The target was a bacterial ribonuclease H.

Target sequence: MALIATNHLGLGKLQYLKFRTCLEKQLNFNHICLYTDGGSKGNPGPGSIAVIICNSDNAILHEYSECIGHCTNNQAEYKALIKGLDLSAKYTRRKVTCYSDSELLIKQMNGQYRLKNDELRKLFHHVLDLVRMYDEVVFQHVFRGNQRITRADQLVKQAHTGRHMNRVHVIP

Starting minibinder sequence: MSTPEELMERLREKGYKVSEDGNIKVERPGKEDVFIEYNSSKKEFEIMLFGDDDEFASDVDEVMEILQ

Predicted starting complex, target first:
């Protein structure tokens, strides 16, 4: 994909160069692995999400967490997946494998369980819209013992205490 | 009166395998798994069924009836 940069924004020379440099940092991995976790304190209750993006060699590219307000646990899981797919676009347009320890979420995304809950249906359709940005998206369940899911869980817990994360890693 | 803990106990007494990982998961012999979420604000169980629409129940007895 070719980047088109123009100075139509009315930026000064230094600001324009910084803008160009930001656009040129978009990476082009063939395949990334996305790990998401979401949870609420109470059901419903204050929710938080975490996202970990890895390359195909399991090296961390991006760690993210935030508070998302009042929601159910299942809503938090969907919102984490939405945020993860949105952030993944910075690294690829090709293949994303999405991992979650929510067996229900994975089975719903794979068409095995239907959604009647109006709020979850809206989130489900938001995920489907984001999936269209990629050549291929795969949804796989992982158990809580998975290393990256354990890290995502820690980030969710830290976000609940007001300690948000947004860390982009430099790949050697 | 009705709690997620009471539901899980009743399901296990009936012989189902019950686990909890964000949702209550119920494994029944010869049937697909069921997922159940309790909403404490609505005091309501949401029952997610394989290949079918969700069901809602306000107490454990209703959940047991739906899962027959």

All structures and changes in binding described here were computational predictions, and none was confirmed by measurement.

The binder bearing D21→W was predicted to engage the target about as tightly as the starting design, which remained the running best. This loop aspartate had sat near a like charge, target D101. Tryptophan hydrogen-bonded to D101 and lay against both it and target R144, but these apparently friendlier contacts brought no clear gain.

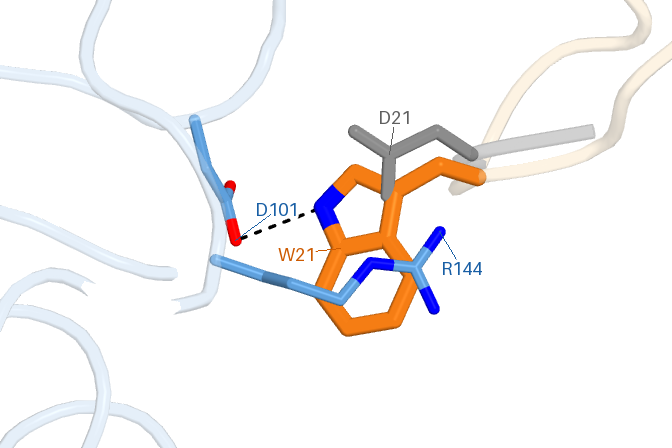
D21→W beside target D101 and R144, with the old side chain gray, the new one orange and target residues blue. Throughout, dashed lines are the polar contacts of just the one model drawn; a bond that most other predictions lack is treated as absent in the text.

The computed verdict on S41→V was essentially unchanged binding. Serine and valine both rested against target P44, suggesting that this loop contact did not need the hydroxyl.

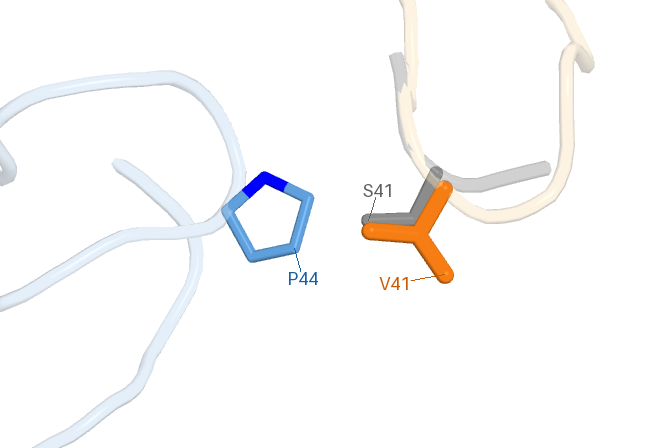
S41→V beside target P44.

With G22→I, the binder was expected to bind far less tightly. The loop glycine had only grazed target N73, and the mutant could not be placed reliably on the target. A branched side chain may have lacked room, or the loop may have needed glycine's backbone freedom.

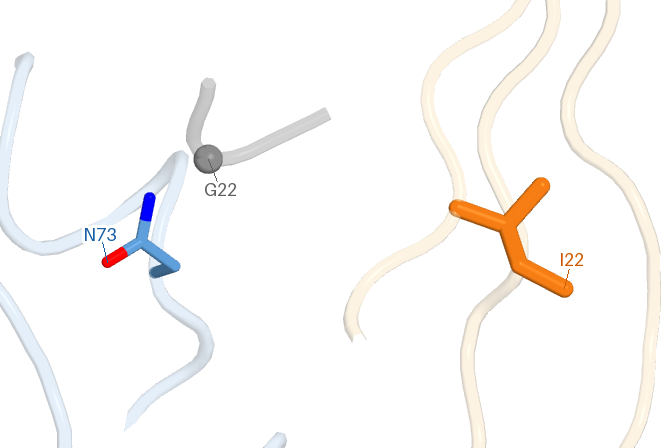
G22→I laid onto the earlier design's pose, near target N73.

After M48→I, the modelled binder likely bound as before. Both side chains reached target L104 from the fourth strand, preserving a hydrophobic contact. Hydrogen bonds from binder G51 and D54 to the target backbone disappeared without evident cost.

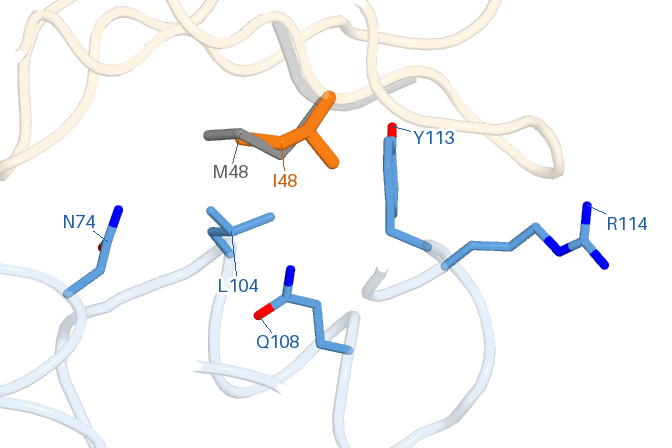
M48→I with target L104 and surrounding residues, including N74 and Y113.

The binder bearing E37→R was predicted to engage the target far less tightly than the running best. From the third strand, glutamate had nestled against target N43 and N74 and hydrogen-bonded to both. The mutant had no dependable bound arrangement, plausibly because the longer, positive arginine could not accept hydrogen bonds from those amides.

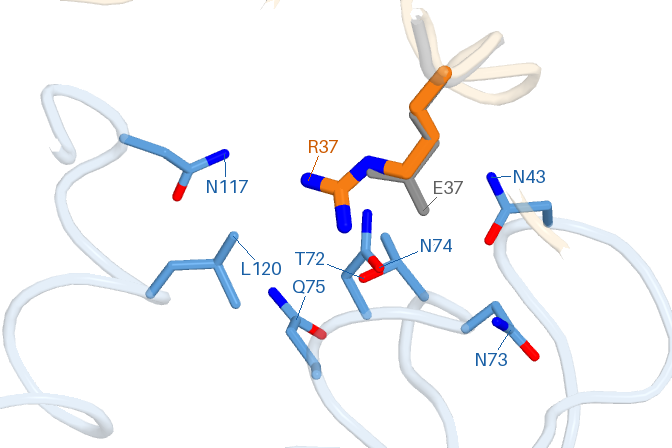
E37→R laid onto the earlier design's pose, among target residues including N43 and N74.

The computed verdict on N39→S was reduced binding. This third-strand asparagine had brushed target N43, P44 and T72, whereas serine reached only N43 and P44. Such faint contacts did not readily explain the loss.

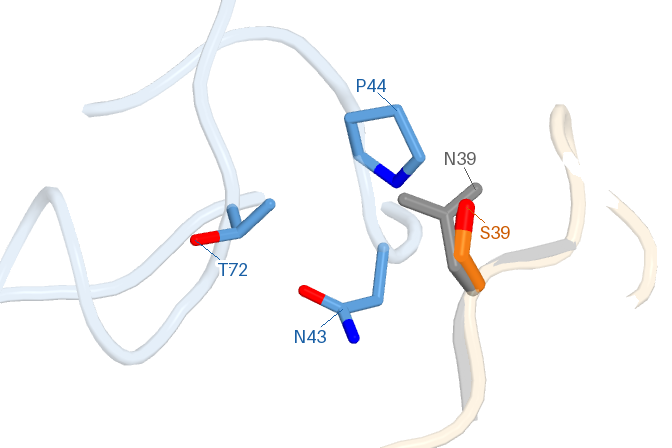
N39→S near target N43, P44 and T72.

With E32→R, the binder was expected to bind about as tightly. The loop glutamate had scarcely reached target Y113, and arginine found no lasting partner, so the charge reversal probably fell too far toward the edge to matter.

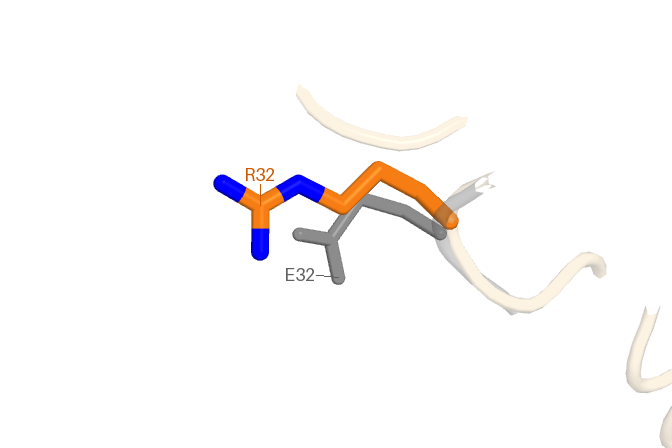
E32→R, with no target residue close enough to draw.

After S19→T, predicted binding stayed much as before. Neither residue made persistent contact with the target from this first-strand position, consistent with the extra methyl group having little effect.

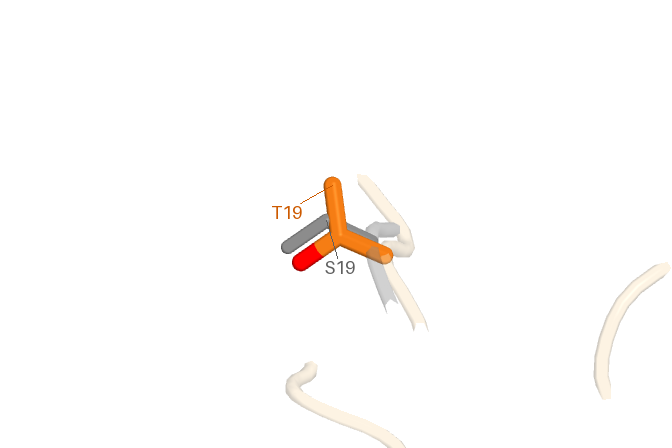
S19→T, with no target residue within drawing range.

The binder bearing S40→Q was predicted to hold the target about as tightly as the running best. Glutamine kept this loop residue's hydrogen bonds to the backbone of target N43 and added some packing there. One bond joined backbone to backbone, which may help explain the tolerance for another side chain.

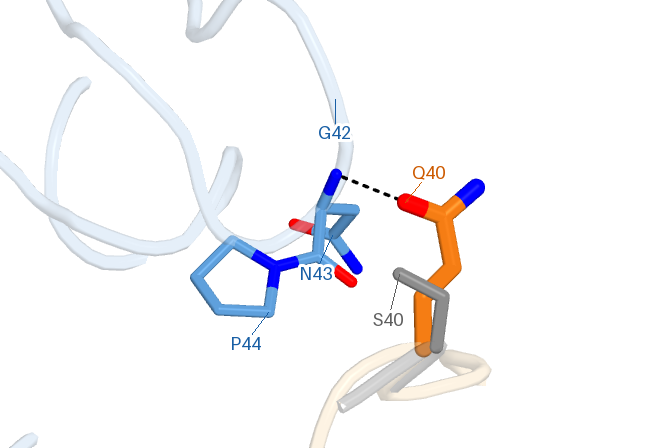
S40→Q beside target G42, N43 and P44.

The computed verdict on N23→Q was greatly reduced binding. The longer loop residue still hydrogen-bonded to target N74 and also reached target L104, but binder E37 lost its packing against N74. The extra methylene may have disturbed a closely fitted polar cluster, even though the amide chemistry was conserved.

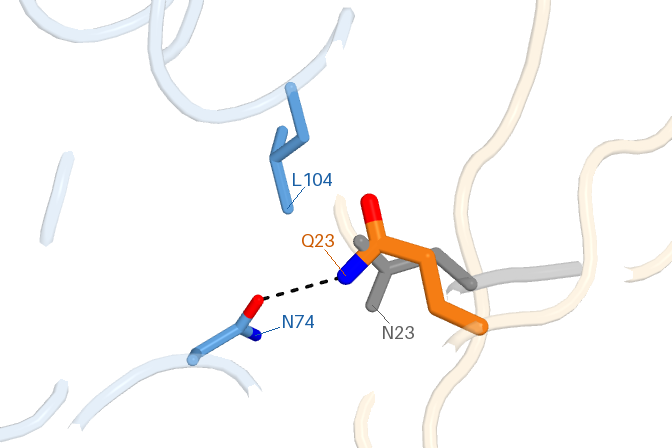
N23→Q beside target N74 and L104.

With E46→L, the binder was expected to bind less tightly. The fourth-strand glutamate had leaned on target N117 and hydrogen-bonded to it. Leucine, whose side chain cannot form that bond, made only glancing contact, suggesting that N117 needed a polar partner.

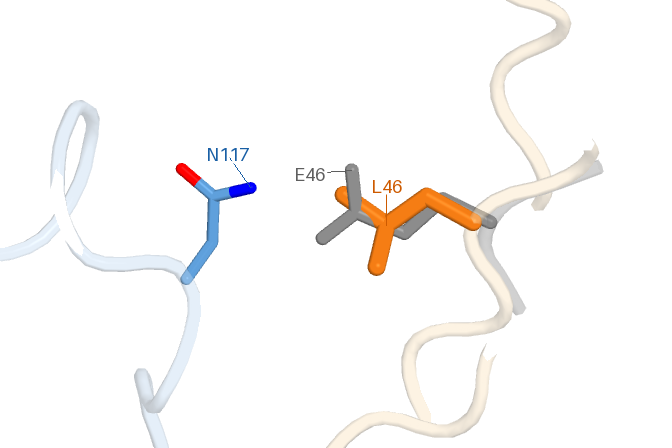
E46→L beside target N117.

After D52→N, the modelled binder likely bound as before. Both loop residues only skimmed target R114, so the negative charge seemed to contribute little in this arrangement.

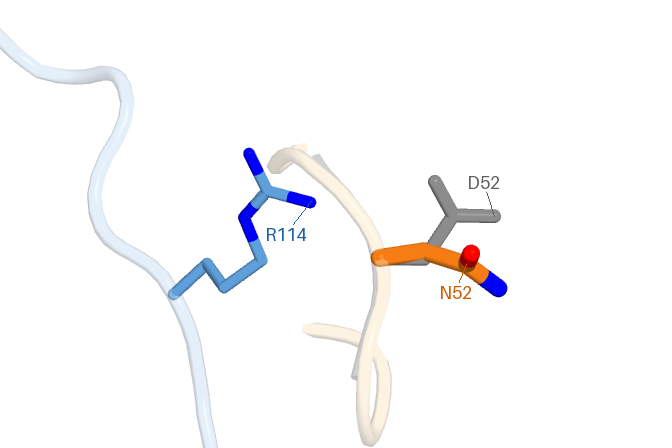
D52→N near target R114.

The binder bearing E46→D was predicted to engage the target more tightly, and it replaced the starting design as the running best. Aspartate retained the hydrogen bond to target N117 without glutamate's packing, while binder F56 came into contact with target K116 and N117. The shorter acid may have let this region settle closer while keeping the bond that leucine had lost.

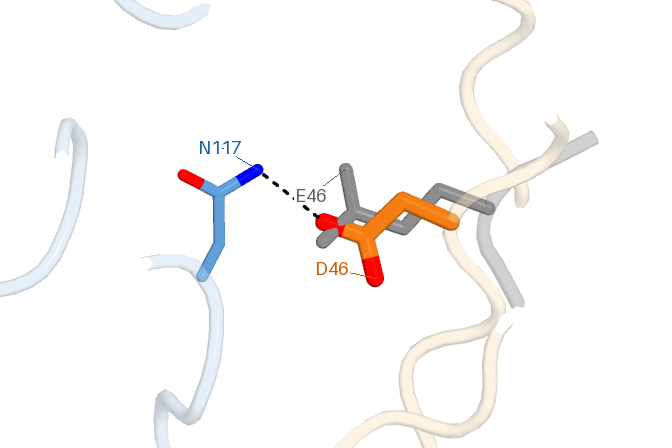
E46→D beside target N117.

The computed verdict on D54→Q, made with D46 in place, was reduced binding. Glutamine kept the loop's hydrogen bonds to the backbone of target K116 and N117 but lost contact with target L115. Binder D53 also lost its salt bridge to target R114, and binder D53 and F56 no longer rested against K116. New contacts elsewhere, including a backbone bond between binder G51 and R114, apparently did not compensate.

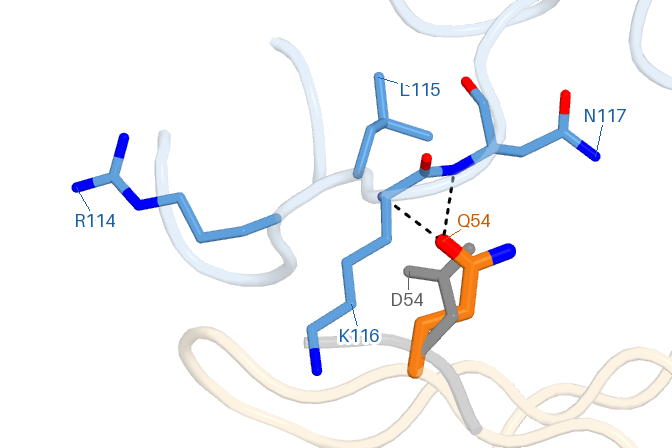
D54→Q alongside target R114, L115, K116 and N117.

With F35→H, the binder was expected to bind far less tightly. The third-strand phenylalanine had sat among target E103, L104, K107 and Y113. Histidine lost the K107 contact, while binder E37 traded packing against target N43 for a hydrogen bond to target T72. The smaller, more polar ring probably made a poorer match for the patch's hydrocarbon surfaces.

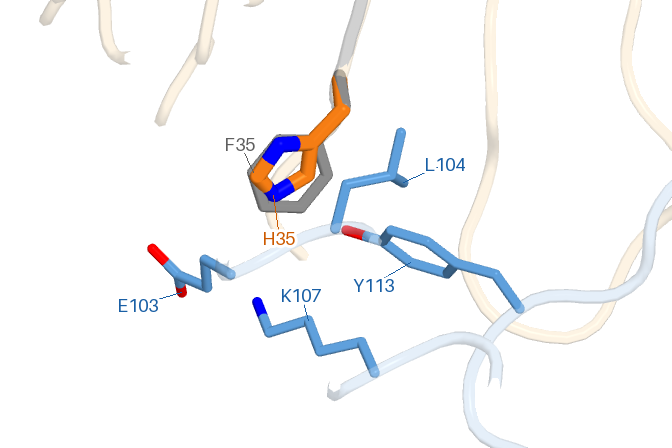
F35→H among target E103, L104, K107 and Y113.

After F56→L, the modelled binder likely bound tighter, and this mutant, carrying D46 and L56, became the running best. The fifth-strand phenylalanine had touched target K116 and N117, whereas leucine made no sustained target contact. Binder D52, however, gained a backbone-to-backbone hydrogen bond with target R114. The benefit may therefore have been indirect, with less bulk allowing the preceding loop to seat better.

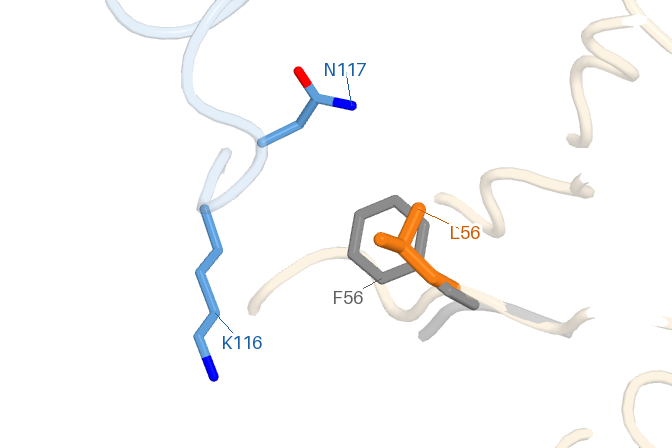
F56→L near target K116 and N117.

The binder bearing M48→A was predicted to engage the target about as tightly as the running best, and methionine was retained. Even alanine touched target L104, and binder E37 gained a hydrogen bond to the backbone of target N73. Together with the isoleucine mutant, this suggested that size mattered little here.

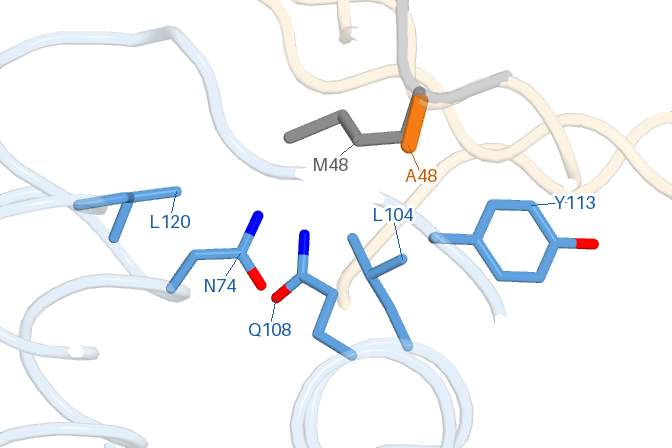
M48→A with target L104 and surrounding residues, including Y113 and L120.

The computed verdict on L49→A was greatly reduced binding. This loop leucine had made only marginal contact with target Q112, Y113 and R114, and alanine just grazed Y113. Yet binder G51 and D52 lost their backbone hydrogen bonds to the Q112–R114 stretch, although binder D33 gained a salt bridge to target K107. Leucine probably supported the loop shape that those hydrogen bonds required.

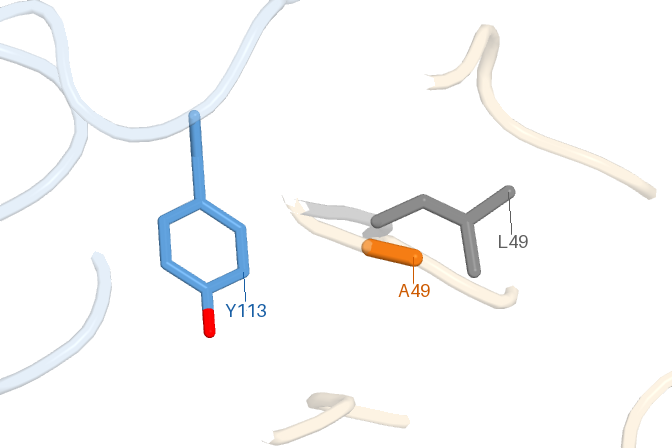
L49→A near target Y113.

With D52→Q, the binder was expected to bind about as tightly, and the running best stood. Glutamine gave up the salt bridge to target R114 but kept the backbone hydrogen bond. As with asparagine earlier, the charge at this loop position appeared dispensable.

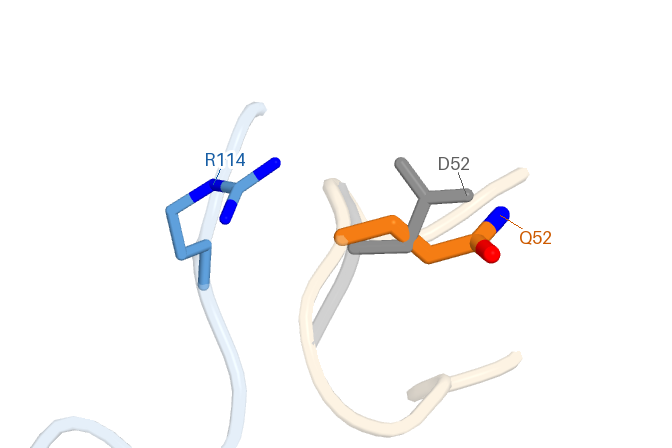
D52→Q beside target R114.

The best design overall carried E46→D/F56→L and was predicted to bind far better than the starting design.

Final sequence: MSTPEELMERLREKGYKVSEDGNIKVERPGKEDVFIEYNSSKKEFDIMLFGDDDELASDVDEVMEILQ

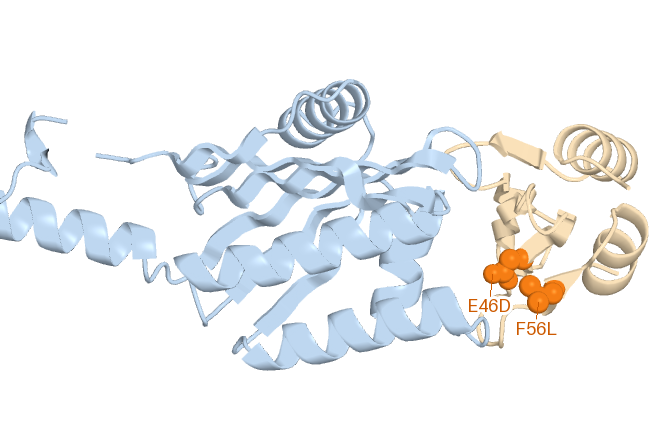
The whole final complex, with the target pale blue, the binder pale orange and the E46→D/F56→L side chains as orange spheres.

For this target, the predictions favored a hydrophobic ring flanked by closely fitted polar contacts. Binder F35 covered the target patch formed by E103, L104, K107 and Y113. Binder E37 supplied a carboxylate to target N43 and N74, with the short amide of binder N23 also meeting N74. Target N117 was best served by a short acid at binder position 46, and the target's L115–N117 stretch preferred aspartate to glutamine at binder position 54.

The predictions also favored backbone hydrogen bonds from binder G51 and D52 to target Q112 and R114, apparently supported by leucines at binder positions 49 and 56 that had little target contact themselves. Binder positions 19, 21, 32, 40, 41, 48 and 52 tolerated the substitutions tried without clear gain, even where contacts were added. The binder changes to avoid, on these predictions, were bulk at G22, a longer amide at N23, a small polar ring at F35, charge reversal at E37, shortening of N39 or L49, a nonpolar residue at position 46 and glutamine at position 54.